Q: The target is single-stranded DNA-binding protein from Actinokineospora: MFETLVTMAGRLVDDPVQRRTGDGTVWARFRLVSTERRYDAEIADWVDGNVMFVSVHCWRTVGRNALSTLKRNDPVIVHGRMRIYGQTTELADNRDVQIDAYHLGLDLSRCDDVVRSAATEHAALAAVA

The starting binder is: GHEEEEEEEDEEELKRMRKNMEEFIEEEIKKGGLSDEQVKRMYKAMENFIESQAEDMRRRRRQ

Co-folded model of the target and the binder:
């Protein structure tokens, strides 16, 4: 079985939302926007490129951490399986692009300031054990 | 019934999605640095995405 693996950088357009499957499995979803600039060799300059919105679906650990950590506007890098639904018709292109995230992280190249805040929580959890 | 509740939930989801995306775009405009052309591209991409989501939801309900 072959799957299409993609890596995309962008910003969250909404906070992640918790969802459930029919059998009760919990997952998370958010939307991501990616805007590119492209070098146009014919005019020897950078031009506005594509703007793309995608749905990102997060399961298990990735989902839990997305729900607890990520917020609207956060810059992220997503790596995972791309799935495309829908069909192009003569009148419209209604394709739905979805990424099942295998890996998800803050894009440190686009963050202003990032601090680690887990030390206190980890110490408390270790004391219980 | 059950299918009517799912349709109403899908419509509320689409409304929420549009509101969130419009607010995001408006905030980006307020920050500055977007050309008029970039703004147009963002709104067009939003409309295409919302339509694709709506069609996907309709397809899933028919199954």
């Amino acid at each position: 079985m072959f799957e299409t693996l993609v890596t995309m950088a962008g910003r969250l357009v909404d906070d992640p939302v918790q969802r459930r499957t029919g059998d009760g499995t919990v997952w998370a979803r958010f939307r991501l926007v990616s805007t590119e600039r492209r070098y146009d060799a014919e005019i020897a300059d950078w031009v506005d490129g594509n703007v793309m919105f995608v749905s990102v679906h997060c399961w298990r650990t990735v989902g839990r951490n997305a729900l607890s950590t990520l917020k609207r506007n956060d810059p992220v890098i997503v790596h995972g399986r791309m799935r495309i639904y829908g069909q192009t018709t003569e009148l419209a292109d209604n394709r739905d692009v979805q990424i099942d995230a295998y890996h998800l992280g803050l894009d440190l190249s686009r963050c202003d300031d990032v601090v680690r805040s887990a030390a206190t929580e980890h110490a408390a959890l270790a004391a219980v054990a | 019934g059950h299918e009517e509740e799912e349709e109403e939930e899908d419509e509320e989801e689409l409304k929420r999605m549009r509101k969130n995306m419009e607010e995001f775009i408006e905030e980006e405009i307020k920050k500055g640095g977007l050309s008029d052309e970039q703004v147009k591209r963002m709104y067009k991409a939003m409309e295409n995405f919302i339509e694709s989501q709506a069609e996907d939801m309709r397809r899933r309900r028919r199954q």

A: All structures and binding effects here are computed predictions, not experimental measurements.

Q: In the binder's first helix, N20 rests against target D14, and M21 against target V13 and F53. After N20W and M21W, does it bind more or less avidly?

A: Less avidly, the predictions suggest, so the starting design remains the incumbent. No reliable pose emerges; two adjacent tryptophans may be too bulky.

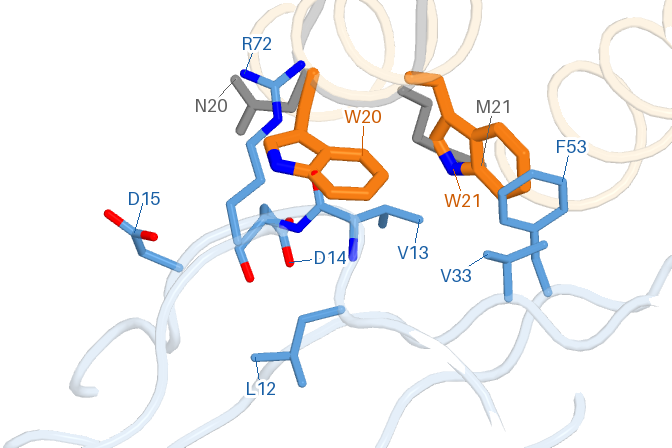
N20W and M21W overlaid on the earlier pose, with old side chains gray, new ones orange, and target residues including V13, D14 and F53 blue. Each close-up shows one of several predicted models, with close polar atoms joined by dashes; the text goes by what most predictions agree on, which may be fewer bonds.

Q: First-helix F24 contacts target V13 and V33. Is F24W likely to gain or lose affinity?

A: It is predicted to gain greatly, and becomes the incumbent. W24 lies against target V33 and V51, where its broader ring probably covers the hydrophobic strands better. Target R72 gains a hydrogen bond with binder N20 and loses a salt bridge with binder E27.

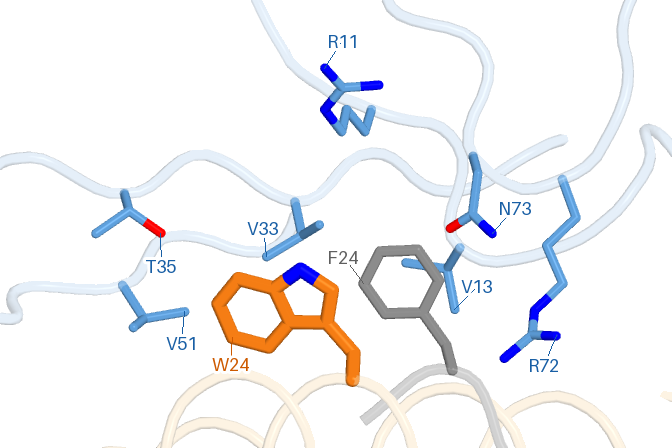
F24W with target V13, V33 and V51.

Q: Second-helix S52 touches target D96. Does S52N enhance affinity over the incumbent?

A: No, predicted affinity is diminished. N52 keeps that contact and hydrogen-bonds to the backbone of target R95, so the contacts don't explain the loss.

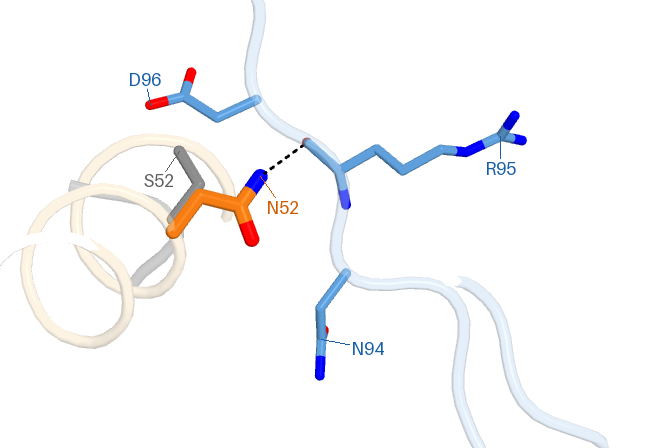
S52N with target N94, R95 and D96.

Q: First-helix E9 and E23 form salt bridges with target R19 and R72, respectively. Are E9D and E23M likely to hurt?

A: Yes, they are predicted to hurt. Both new side chains only graze those arginines. Aspartate is shorter and methionine uncharged, but neither swap can be singled out.

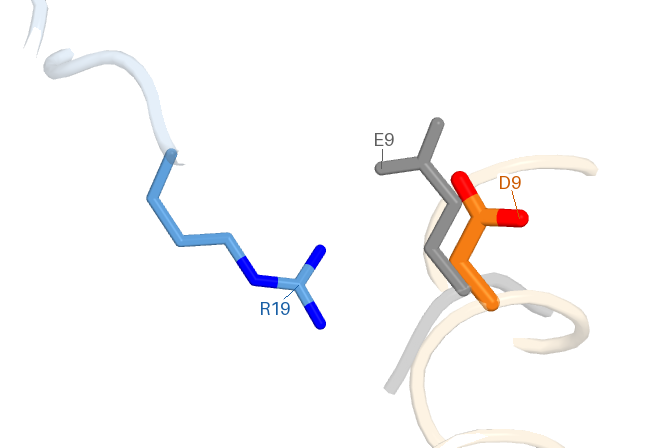
E9D with target R19.

Q: In the first helix, M17 contacts target R31 and E28 grazes target R37; in the second, N48 grazes target D93 and S52 contacts target D96. How does binding shift with M17L, E28Y, N48Q and S52N?

A: Predicted binding shifts upward, and all four swaps join the incumbent. Y28 lies against target T35 and D48, hydrogen-bonding to the latter, plausibly a better match than glutamate near an acid. L17 keeps its contact, Q48 stays peripheral, and N52 again bonds to target R95's backbone. S52N alone is unfavorable, so its companions probably supply the gain.

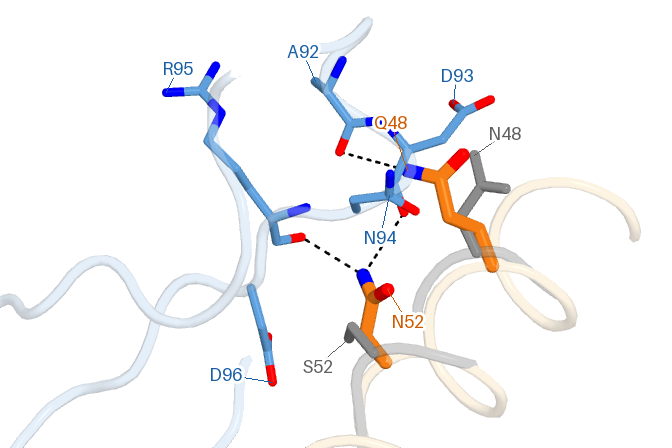
S52N and N48Q with target D93, R95 and D96.

Q: Binder L17 touches target R31, while second-helix F49 covers target R31, F53, V54 and S55. L17I with F49V: good or bad for binding?

A: Bad; predicted binding drops sharply, with no dependable pose. Valine probably cannot span the surface that the ring covers.

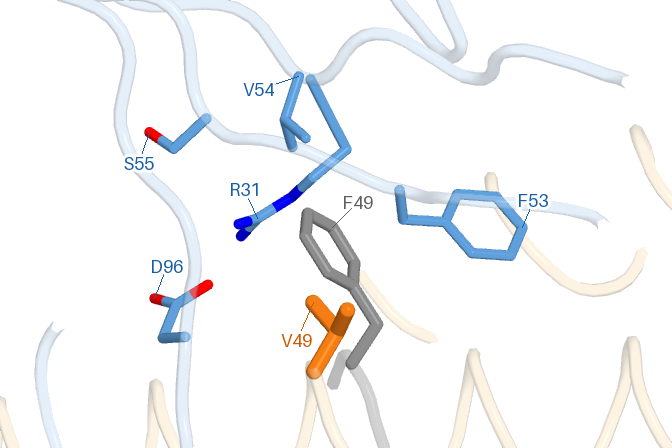
F49V with target R31, F53, V54 and S55.

Q: Binder M21 contacts target V13 and F53, and binder F49 covers its strand patch. Second-helix R41 skims target N50, and Q48 skims target A92 and D93. After M21L, R41K, Q48E and F49M, is binding more or less avid?

A: Less avid, as modelled. L21 keeps its partners, K41 and E48 make no lasting contact, and M49 loses target S55. The missing aromatic ring may matter, though four swaps blur the cause.

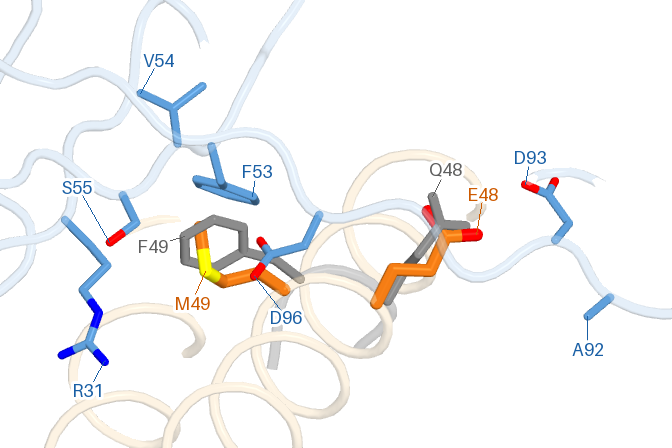
F49M and Q48E with target R31, F53, S55 and D93.

Q: Second-helix Q53 hydrogen-bonds to target R31 and D96. Is Q53Y likely to gain or lose affinity?

A: It is expected to lose heavily, and no trustworthy pose appears. A rigid ring presumably fits poorly in a polar site that accommodates flexible glutamine.

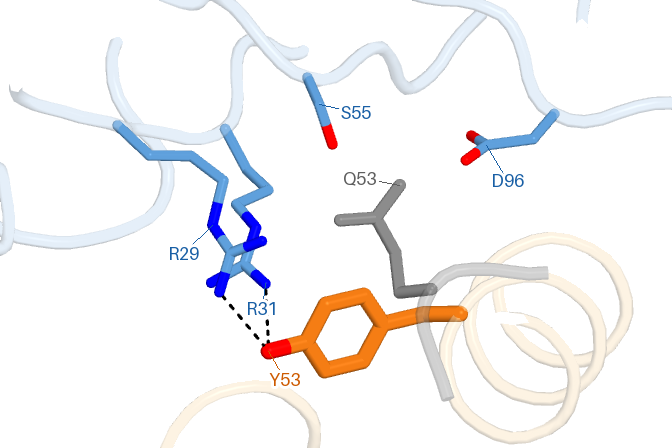
Q53Y with target R29, R31, S55 and D96.

Q: Binder L17 contacts target R31, Y28 engages target T35 and D48, loop residue L34 skims target D48, and Q48 skims target A92 and D93. Do L17F, Y28V, L34V and Q48M enhance affinity?

A: No, computed affinity is diminished. F17 adds target V13 and M48 reaches target N94, but neither valine holds a contact. Losing tyrosine's packing and hydrogen bond is one plausible cause.

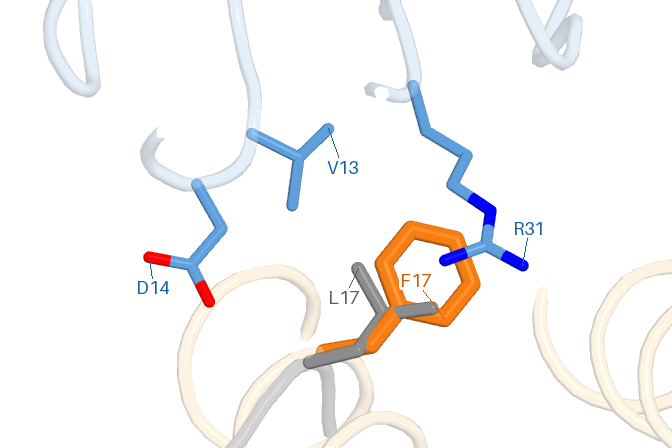
L17F with target V13, D14 and R31.

Q: First-helix R16 forms a salt bridge with target D14. Is R16E likely to hurt?

A: No, the predicted interaction stays about the same, and the incumbent stands. E16 has no stable partner, suggesting that the bridge contributes little.

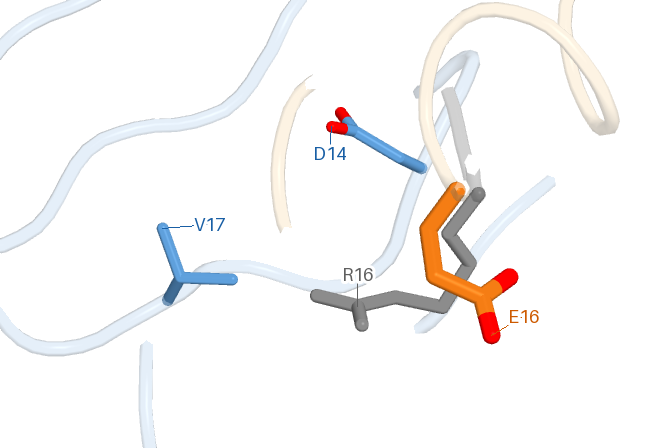
R16E with target D14 and V17.

Q: How does binding shift if that bridging arginine is instead neutralized by R16Q?

A: Predicted binding hardly shifts, so R16 stays. Q16 also leaves the target alone. Exposed salt bridges often add little because water competes for both charges.

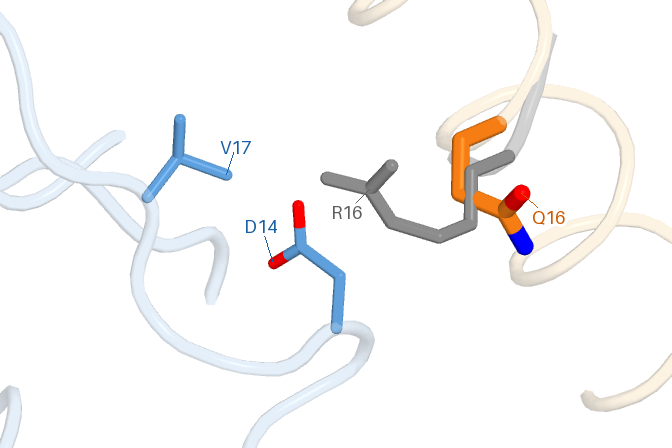
R16Q with target D14 and V17.

Q: Binder L17 touches target R31, while N52 engages target D96 and the R95 backbone. L17I with N52D: good or bad?

A: Neither, really; predicted binding holds steady and the incumbent remains. I17 keeps its contact, while D52 loses the backbone bond, apparently a dispensable one. Tolerance of L17I here points toward F49V as the cause of their earlier joint loss.

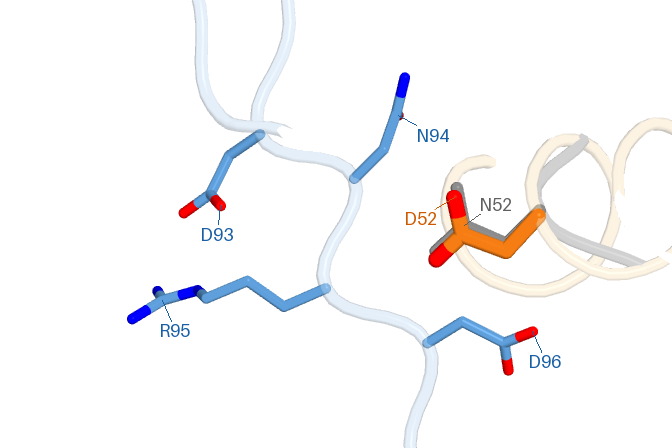
N52D with target R95 and D96.

Q: Second-helix D56 rests against target Y85. After D56K, does the candidate bind more or less avidly?

A: Less avidly, by prediction, despite a salt bridge to target D96 and a hydrogen bond to target Q98. Binder E9 and D10 lose their bridges to target R19, which now has binder R60 nearby. Those changes may outweigh the local gain.

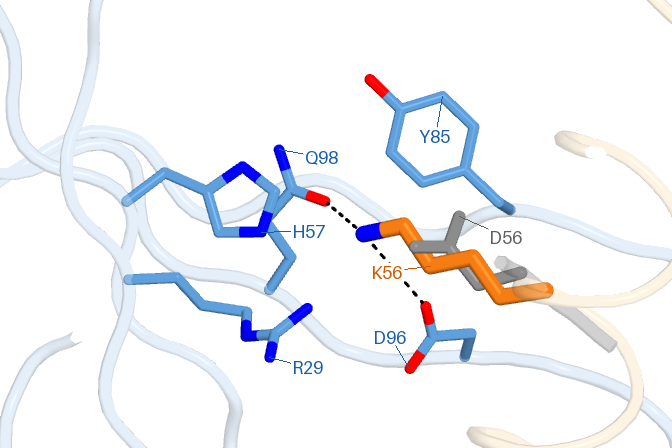
D56K with target Y85, D96 and Q98.

Q: First-helix E6 has no regular partner, and M21 contacts target V13 and F53. Is a candidate with E6Q and M21I likely to gain or lose affinity?

A: It is predicted to gain, and becomes the incumbent. Q6 remains free and I21 keeps both partners, while binder Q48 gains a hydrogen bond to target N94. Branched isoleucine may fit more snugly, though neither swap is isolated.

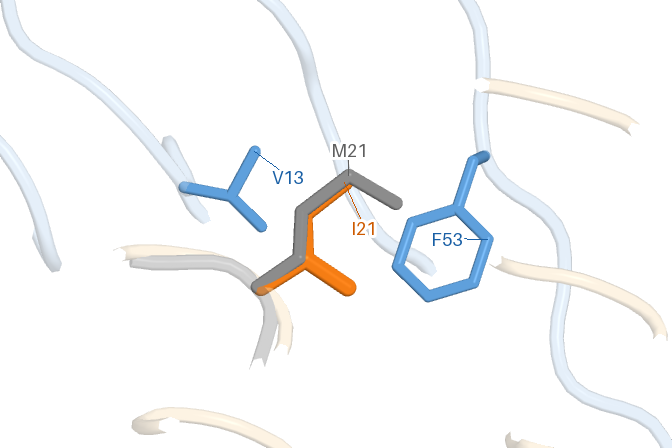
M21I with target V13 and F53.

Q: Binder E23 pairs with target R72. In the second helix, M46 grazes target F53, Q48 bonds to target N94, and R59 engages target Y85 and D96. Do E23L, M46I, Q48K and R59K enhance affinity?

A: No, modelled affinity is diminished. I46 settles against target F53, but L23 and K59 disengage, and K48 touches target N94 without hydrogen bonding. The added packing may not repay the combined polar losses.

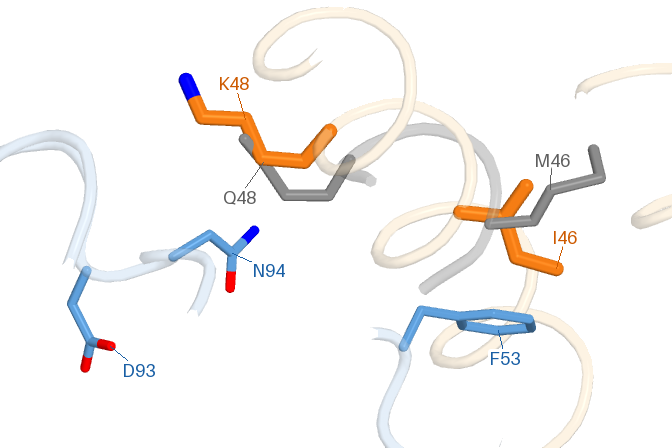
Q48K and M46I with target F53, D93 and N94.

Q: Binder E9 skims target R19, E23 pairs with target R72, M46 grazes target F53, and second-helix E55 has no lasting partner. Are E9D, E23Q, M46F and E55N likely to hurt?

A: No, the predicted interaction is about the same, so the incumbent stays. D9 makes a backbone hydrogen bond with target R19, Q23 gives up the salt bridge, F46 remains marginal and N55 stays free. That bridge thus seems dispensable here, making lost charge an incomplete explanation for the earlier candidates lacking E23.

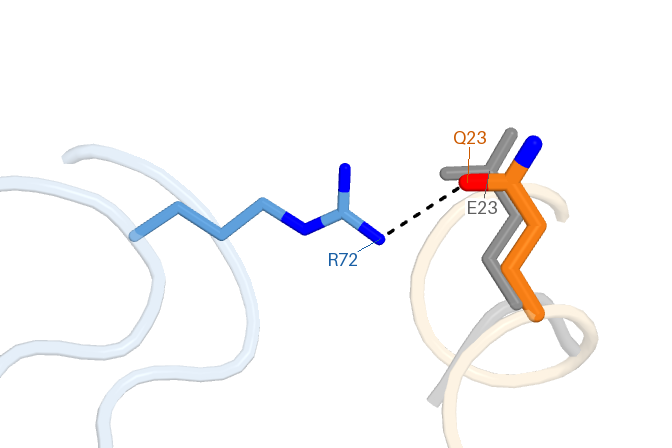
E23Q with target R72.

Q: First-helix E13 forms salt bridges with target R19, R29 and R31. In the second helix, M42 contacts target V51, F49 covers target R31, F53 and V54, and D56 bonds to target Q98 near target D96. E13R, M42F, F49L and D56N: good or bad?

A: Bad; predicted binding plunges and the pose moves. R13 faces the like charge of target R19, and L49 retains only target F53. F42 adds target V33 and T35, and N56 bonds to target D96, but charge reversal and ring loss probably outweigh these gains.

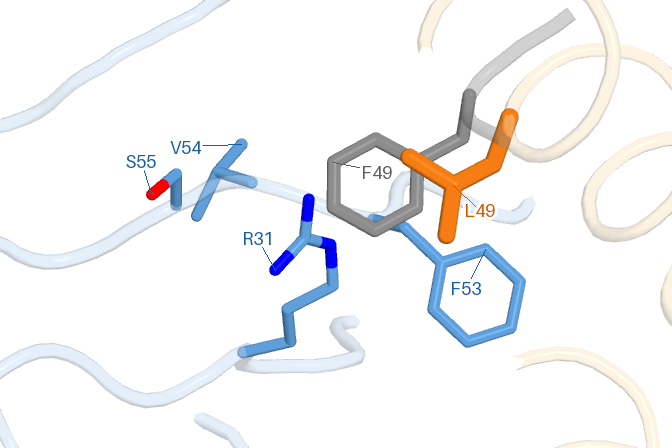
F49L with target R31, F53, V54 and S55.

Q: Which design comes out best overall?

A: The incumbent carrying E6Q, M17L, M21I, F24W, E28Y, N48Q and S52N, predicted to bind far better than the start, with a confidently modelled interface: GHEEEQEEEDEEELKRLRKNIEEWIEEYIKKGGLSDEQVKRMYKAMEQFIENQAEDMRRRRRQ

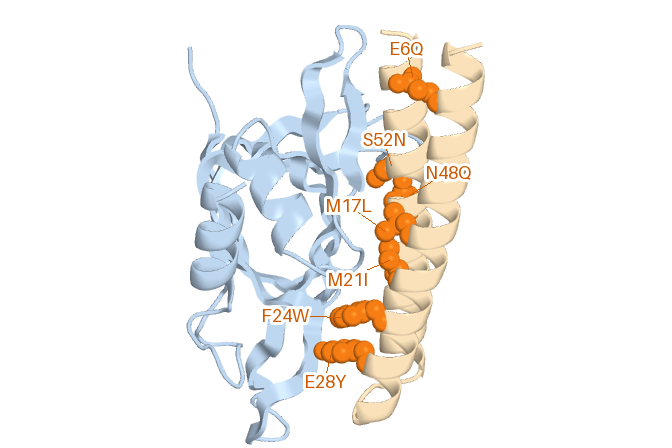
The final complex, with the target pale blue, the binder pale orange, and side chains that differ from the start as orange spheres.

Q: What does this target want from a binder?

A: The predictions favor hydrophobic coverage of target V13, V33, V51 and F53. Tryptophan at binder position 24 has the clearest support, accompanied by isoleucine at 21 and phenylalanine at 49, with leucine or isoleucine at 17 against target R31. Around that core, they favor an acid at 13 facing the target's arginines, tyrosine at 28 beside target T35 and D48, and glutamine at 53. Of these, only positions 24 and 53 rest on single swaps.

Binder position 16 is tolerant, and extra polar contacts don't guarantee better predicted binding. The predictions disfavor paired tryptophans at 20 and 21, tyrosine at 53, lysine at 56, and combinations that remove the ring at 49 or reverse the charge at 13.